The site on the MIT domain-containing protein from Rotaria sp. Silwood2 posed a problem of mixed chemistry. Its helices presented aliphatic side chains, which favor burial, beside acidic and basic ones, which are costly to remove from water without a polar partner. A 120-residue nanobody (VHH) was varied against this surface.

Target sequence: MNSTEKAVEKLTGKIRHDLAMLYRQEAEHALNEQDDRITAKRLFAKSAKCYELLANETREKVKQYETTQRP

Starting nanobody: EVQLVESGGGLVQAGGSLRLSCAASGFTVSRGLFYWYRQAPGKEREWVAAIGPAGSPYYADSVKGRFTISRDNSKNTVYLQMNSLKPEDTAVYYCNVLAYRRSSGFNYYWGQGTQVTVSS

All structures and binding outcomes were computational predictions, unsupported by experimental affinity data. Residues were numbered sequentially along each chain, without an antibody numbering scheme. All substitutions were in the binder, and each variant was built on and compared with the reference, the best design up to that point, initially the starting nanobody.

The S30N/Y35V/Y100R variant was predicted to bind much more tightly than the reference. In CDR3, Arg100 packed against target Glu26 and Leu43 as tyrosine had, and added a salt bridge to Glu26. In CDR1, Asn30 preserved the backbone hydrogen bond to target Gln25, while the smaller Val35 kept contact with target Leu11 but gave up Val8 and Ile15. Binder Leu33 also reached target Asp18, and framework Arg45 gained a backbone hydrogen bond to target Ser3. Charge pairing was a plausible source of the gain, although no substitution was isolated. All three were carried forward in the new reference.

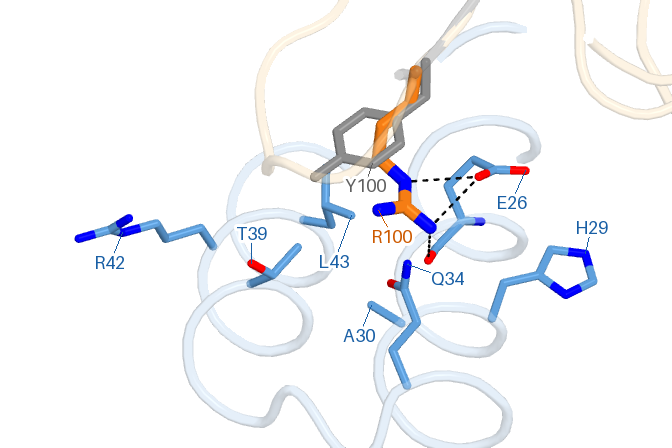
Y100R near target Glu26 and Leu43, with the old side chain in gray, the new one in orange and target residues in blue. Throughout, dashed lines are the polar contacts of just the one model drawn; some don't hold up in repeat predictions, and the text doesn't count them.

Relative to the reference, P53S/L98A greatly weakened the predicted association. Pro53 in CDR2 and Leu98 in CDR3 had both packed against target Leu22. In a shifted pose, Ser53 instead hydrogen-bonded to target Glu26, and Ala98 only grazed target Leu19 and Tyr23. Binder Asn30 also lost its bond to target Gln25. The new polar contacts apparently could not compensate for the lost nonpolar cover, and the reference was retained.

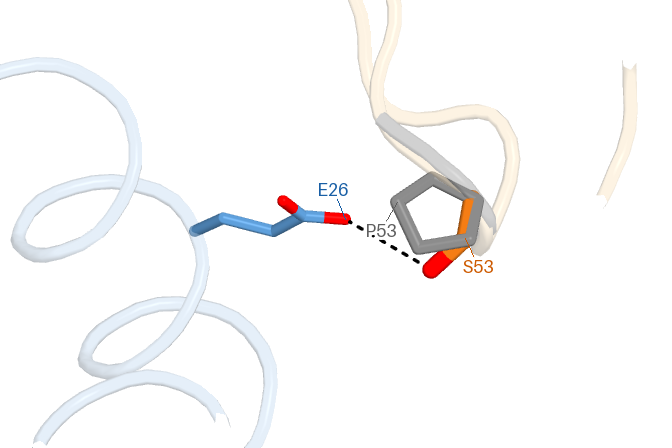
P53S and target Glu26, with the old binder superposed on the new pose.

The N30T/P53N/Y58L variant showed sharply reduced predicted binding and was discarded. No reliable pose was obtained, so its contacts could not be assessed. In the reference, Tyr58 of CDR2 packed against target Ile15 and Asp18 and hydrogen-bonded to the latter. Leucine could not donate that bond, and asparagine placed a polar group where Pro53 had met target Leu22. Either might have mattered, as might the change in CDR1.

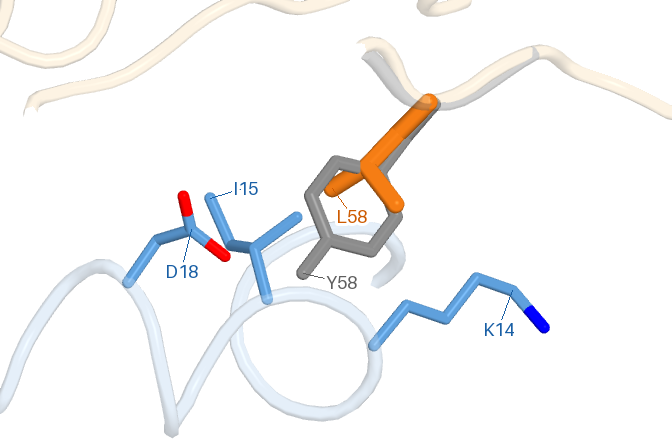
Y58L near target Lys14, Ile15 and Asp18, superposed on the reference pose.

In the P53G/S56I/Y58F variant, the binder's computed hold on the target was far weaker. Its placement was again uncertain. Glycine removed the proline ring that met target Leu22, phenylalanine lacked the hydroxyl suited to target Asp18, and isoleucine added nonpolar bulk where Ser56 had lightly brushed that same carboxylate. None of these CDR2 substitutions was kept.

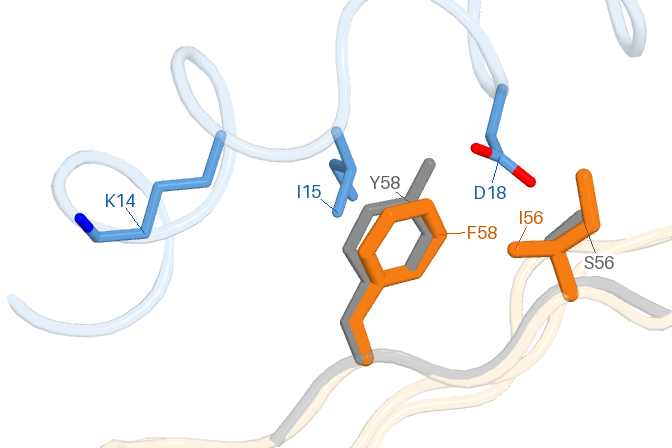
Y58F and S56I near target Lys14, Ile15 and Asp18, superposed on the reference pose.

N30S/R31I likely gave a much poorer binder, for which no dependable complex was modelled. In the reference, Arg31 of CDR1 formed salt bridges with target Glu26 and Glu33 and lay against His29. Isoleucine offered nothing to those carboxylates. Because Ser30 had made the same backbone bond as Asn30 in the starting design, loss of the arginine seemed the likelier cause. The reference stood.

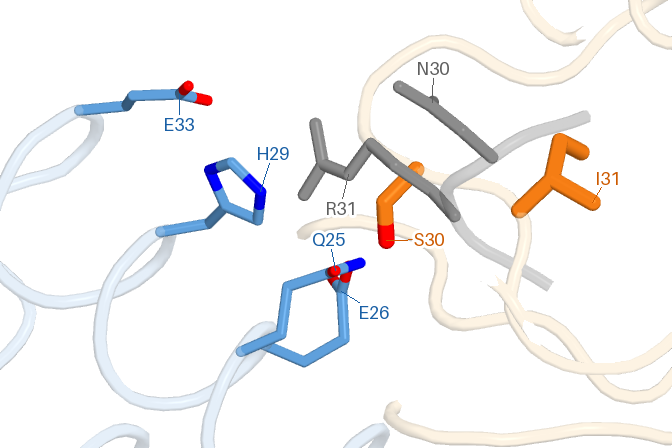
R31I and N30S near target Gln25, Glu26, His29 and Glu33, superposed on the reference pose.

The P53S/Y58D/L98V variant was predicted to bind far less tightly than the reference and was rejected. With no well-defined pose, the explanation rested on the earlier contacts: Asp58 would have brought a negative charge toward target Asp18, while Ser53 and the shorter Val98 offered less nonpolar surface to target Leu22.

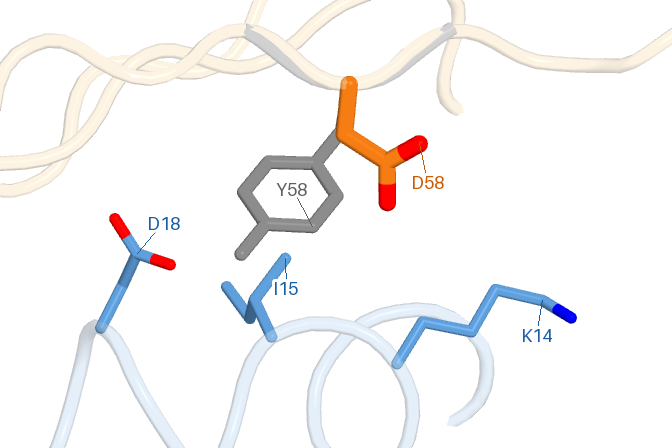
Y58D near target Lys14, Ile15 and Asp18, superposed on the reference pose.

A50T/Y58W strongly weakened the modelled association. In CDR2, Ala50 had only skimmed target Leu11, whereas Thr50 packed against target Ile15. Trp58 retained a hydrogen bond to target Asp18 but lost the packing that tyrosine had supplied. Binder Arg31 and Arg45 also lost their links to target Glu33 and Ser3, respectively. The two larger side chains may have disturbed the fit, and neither was adopted.

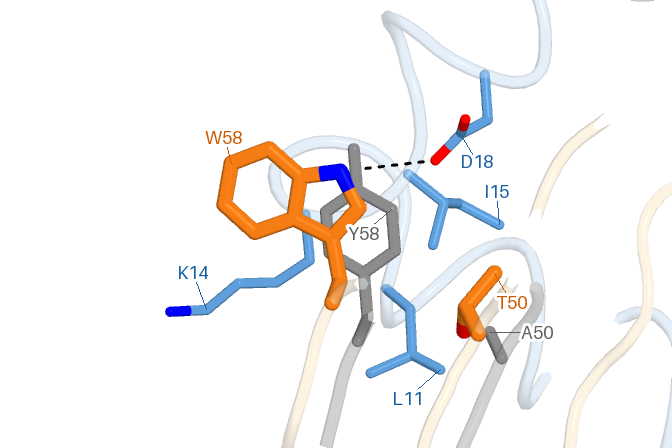
Y58W and A50T beside target Leu11, Lys14, Ile15 and Asp18.

The L33A/S104Q variant showed greatly reduced computed binding and could not be placed reliably. Leu33 in CDR1 had spanned target Ile15, Asp18 and Leu19, a surface that alanine was probably too short to cover. Ser104 in CDR3 had rested against target Arg42 and Leu43, with a backbone hydrogen bond to Lys46, and glutamine may have fitted poorly there. The reference was unchanged.

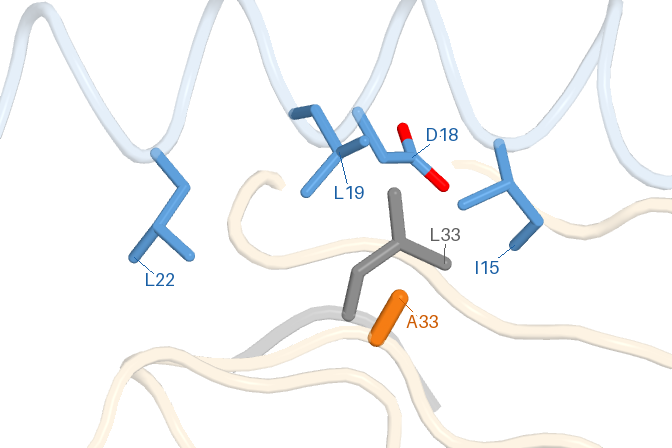
L33A beside target Ile15, Asp18, Leu19 and Leu22.

In the R100Q/S104R variant, the binder's predicted hold was weaker. Neutral Gln100 still touched target Glu26 but lost the salt bridge and the packing against Leu43. Arg104 made no persistent contact, possibly because target Arg42 and Lys46, the serine's former partners, repelled it. Moving the positive charge along CDR3 thus forfeited interactions at both positions, and the variant was set aside.

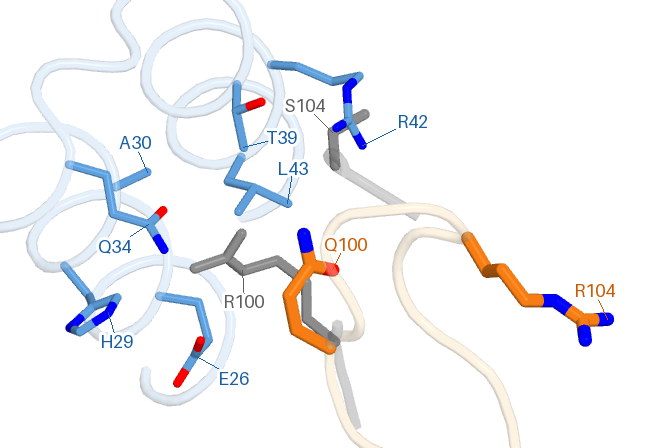
R100Q and S104R near target Glu26, Arg42 and Leu43.

G32D/G105P/Y108W was predicted to give a far poorer binder. The glycines, in CDR1 and CDR3, had lightly touched target Leu22 and Lys46, respectively; neither replacement made a lasting contact. Trp108 in CDR3 extended tyrosine's packing on target Val8 to Thr4 and Leu19 and hydrogen-bonded to Tyr23. However, the pose shifted, separating binder Asn30 from target Gln25 and binder Arg31 from target Glu26 and His29. These losses apparently outweighed the gains, including a salt bridge from framework Glu44 to target Lys10. The reference was kept.

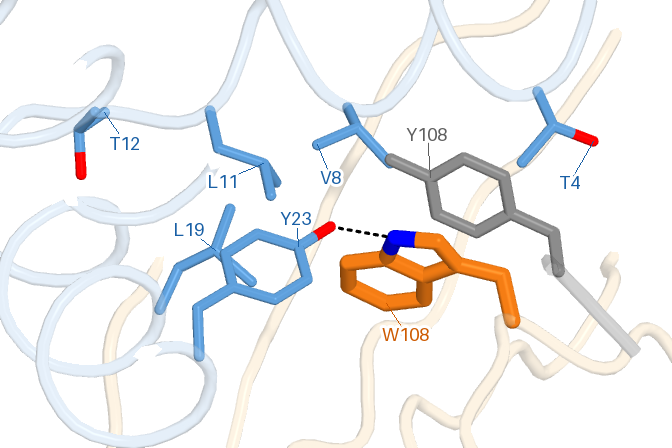
Y108W beside target Thr4, Val8, Leu19 and Tyr23.

The modelled complex with the N30H/G32L/A50I variant was much less tightly bound, and no trustworthy pose emerged. Gly32 and Ala50 had lain at the margins of target Leu22 and Leu11, so larger aliphatic side chains may have crowded the interface instead of filling it. The effect of His30 on the backbone bond to target Gln25 was unknown. The variant was dropped.

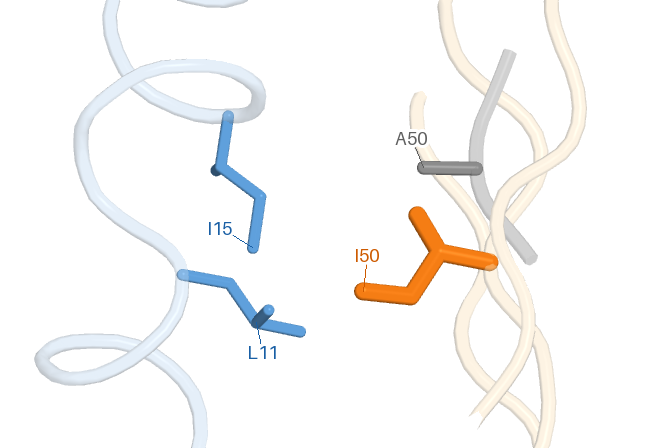
A50I beside target Leu11 and Ile15.

Relative to the reference, P53G/Y58F severely weakened the predicted association, again leaving the pose unresolved. This repeated an earlier variant without S56I, so that substitution was not required for the loss. Removal of the proline ring beside target Leu22 and of the hydroxyl beside target Asp18 remained inseparable explanations. Neither substitution was retained.

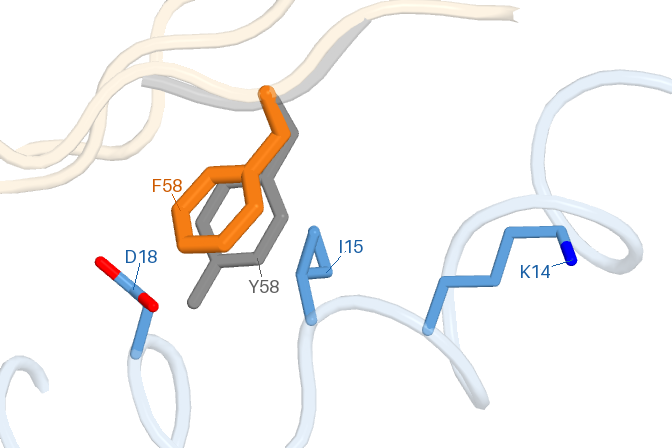
Y58F near target Lys14, Ile15 and Asp18, superposed on the reference pose.

The L33F/S104N/Y108W variant showed a large reduction in predicted binding and was not pursued. Phe33 kept contact with target Ile15 and Leu19 but not Asp18, and Asn104 lost the serine's interactions. Trp108 again reached target Leu19 and Tyr23, and the pose again shifted, breaking CDR1 contacts with target Gln25, Glu26 and His29. This recurrence suggested that the indole favored a different docking geometry, although it was never tested alone.

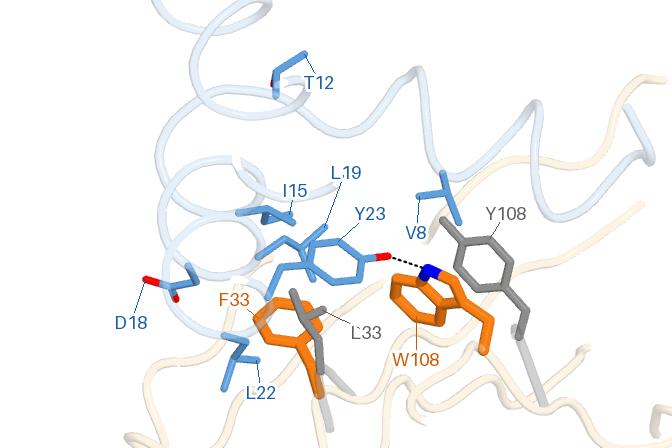
L33F and Y108W beside target Val8, Ile15, Asp18, Leu19 and Tyr23.

In the R31Q/Y58M/R100S variant, the computed hold on the target was much weaker. The binder adopted a different pose, with Met58 against target Leu22, Gln25 and Glu26, away from tyrosine's former partners. Gln31 had no stable contact, and Ser100 merely brushed target Lys46. Removing both arginines that paired with target Glu26 plausibly released that end of the interface. The reference remained in place.

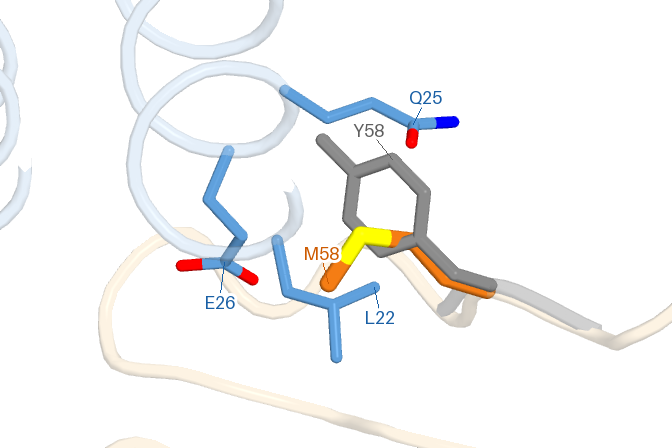
Y58M beside target Leu22, Gln25 and Glu26, with the old binder superposed on the new pose.

R100S/R102Y likely gave a much poorer binder and was not carried forward. In CDR3, Tyr102 packed against target Gln34, which arginine had scarcely reached. Ser100 still touched target Glu26 but lacked the salt bridge and the Leu43 contact, and binder Arg31 lost target Glu33. As with glutamine, the result was consistent with a preference for a long, cationic side chain at position 100.

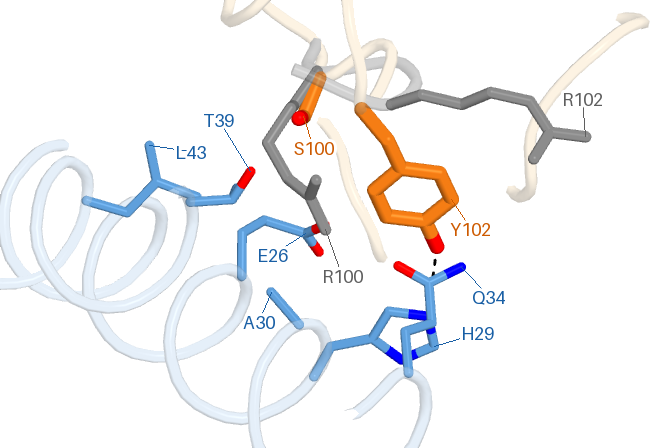
R100S and R102Y near target Glu26, Gln34 and Leu43.

The P57K/Y58H variant was predicted to bind more tightly than the reference. Position 57 in CDR2 made no sustained contact as either proline or lysine. His58 no longer packed against target Asp18 but kept both the hydrogen bond to it and the packing on Ile15, while binder Ser56 gained its own hydrogen bond to Asp18. The compact imidazole, or the removal of proline, may have let the loop settle around the carboxylate. Both substitutions entered the new reference.

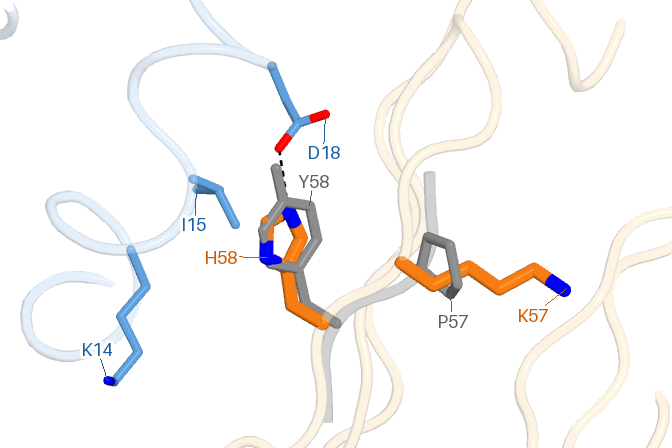
Y58H and P57K near target Lys14, Ile15 and Asp18.

P53Q/S104A greatly weakened the predicted association, and no credible pose was found. Glutamine replaced the compact ring against target Leu22 with a flexible polar chain, and alanine removed the serine hydroxyl near target Arg42, Leu43 and Lys46. Their contributions could not be separated, and the reference was retained.

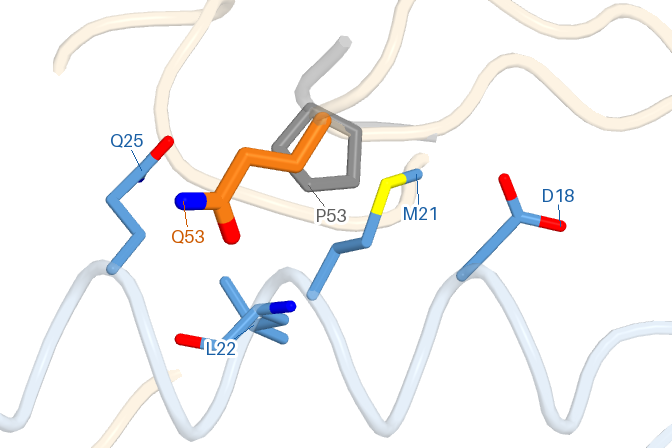
P53Q near target Asp18, Met21, Leu22 and Gln25, superposed on the reference pose.

The best design overall carried S30N, Y35V, P57K, Y58H and Y100R. Its interface was modelled with confidence, and it was predicted to bind far better than the starting nanobody.

Final nanobody: EVQLVESGGGLVQAGGSLRLSCAASGFTVNRGLFVWYRQAPGKEREWVAAIGPAGSKHYADSVKGRFTISRDNSKNTVYLQMNSLKPEDTAVYYCNVLARRRSSGFNYYWGQGTQVTVSS

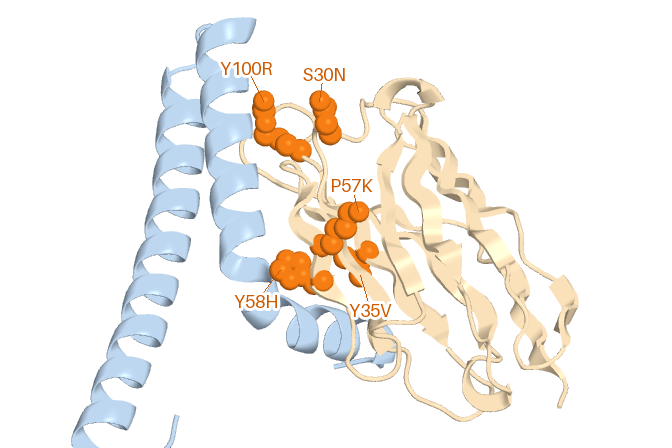
The final complex, with the target in pale blue, the binder in pale orange and side chains differing from the start as orange spheres.

Taken together, the predictions favored a nonpolar center flanked by matched polar groups, although combined substitutions left each individual preference an inference. Binder Pro53, Leu98 and Phe106 covered target Leu22, and binder Leu33 covered target Ile15 and Leu19. Binder Val35, Tyr37, Trp47, Tyr108 and Trp110 continued this packing toward the target's N terminus. The target's acidic patch favored long cations, with binder Arg31 engaging Glu26 and Glu33 and binder Arg100 engaging Glu26. Target Asp18 was best served by binder Ser56 and by a ring at position 58 that could both hydrogen-bond to it and pack against Ile15, as histidine did. Serine suited binder position 104, beside target Arg42 and Lys46. The predictions disfavored variants that replaced Pro53, Leu33 or Ser104, shortened Leu98, neutralized Arg31 or Arg100, placed a nonpolar or acidic residue at position 58, or added bulk at positions 32, 50 or 108. New contacts were not favored when they came at the cost of the CDR1 interactions with target Gln25, Glu26 and His29.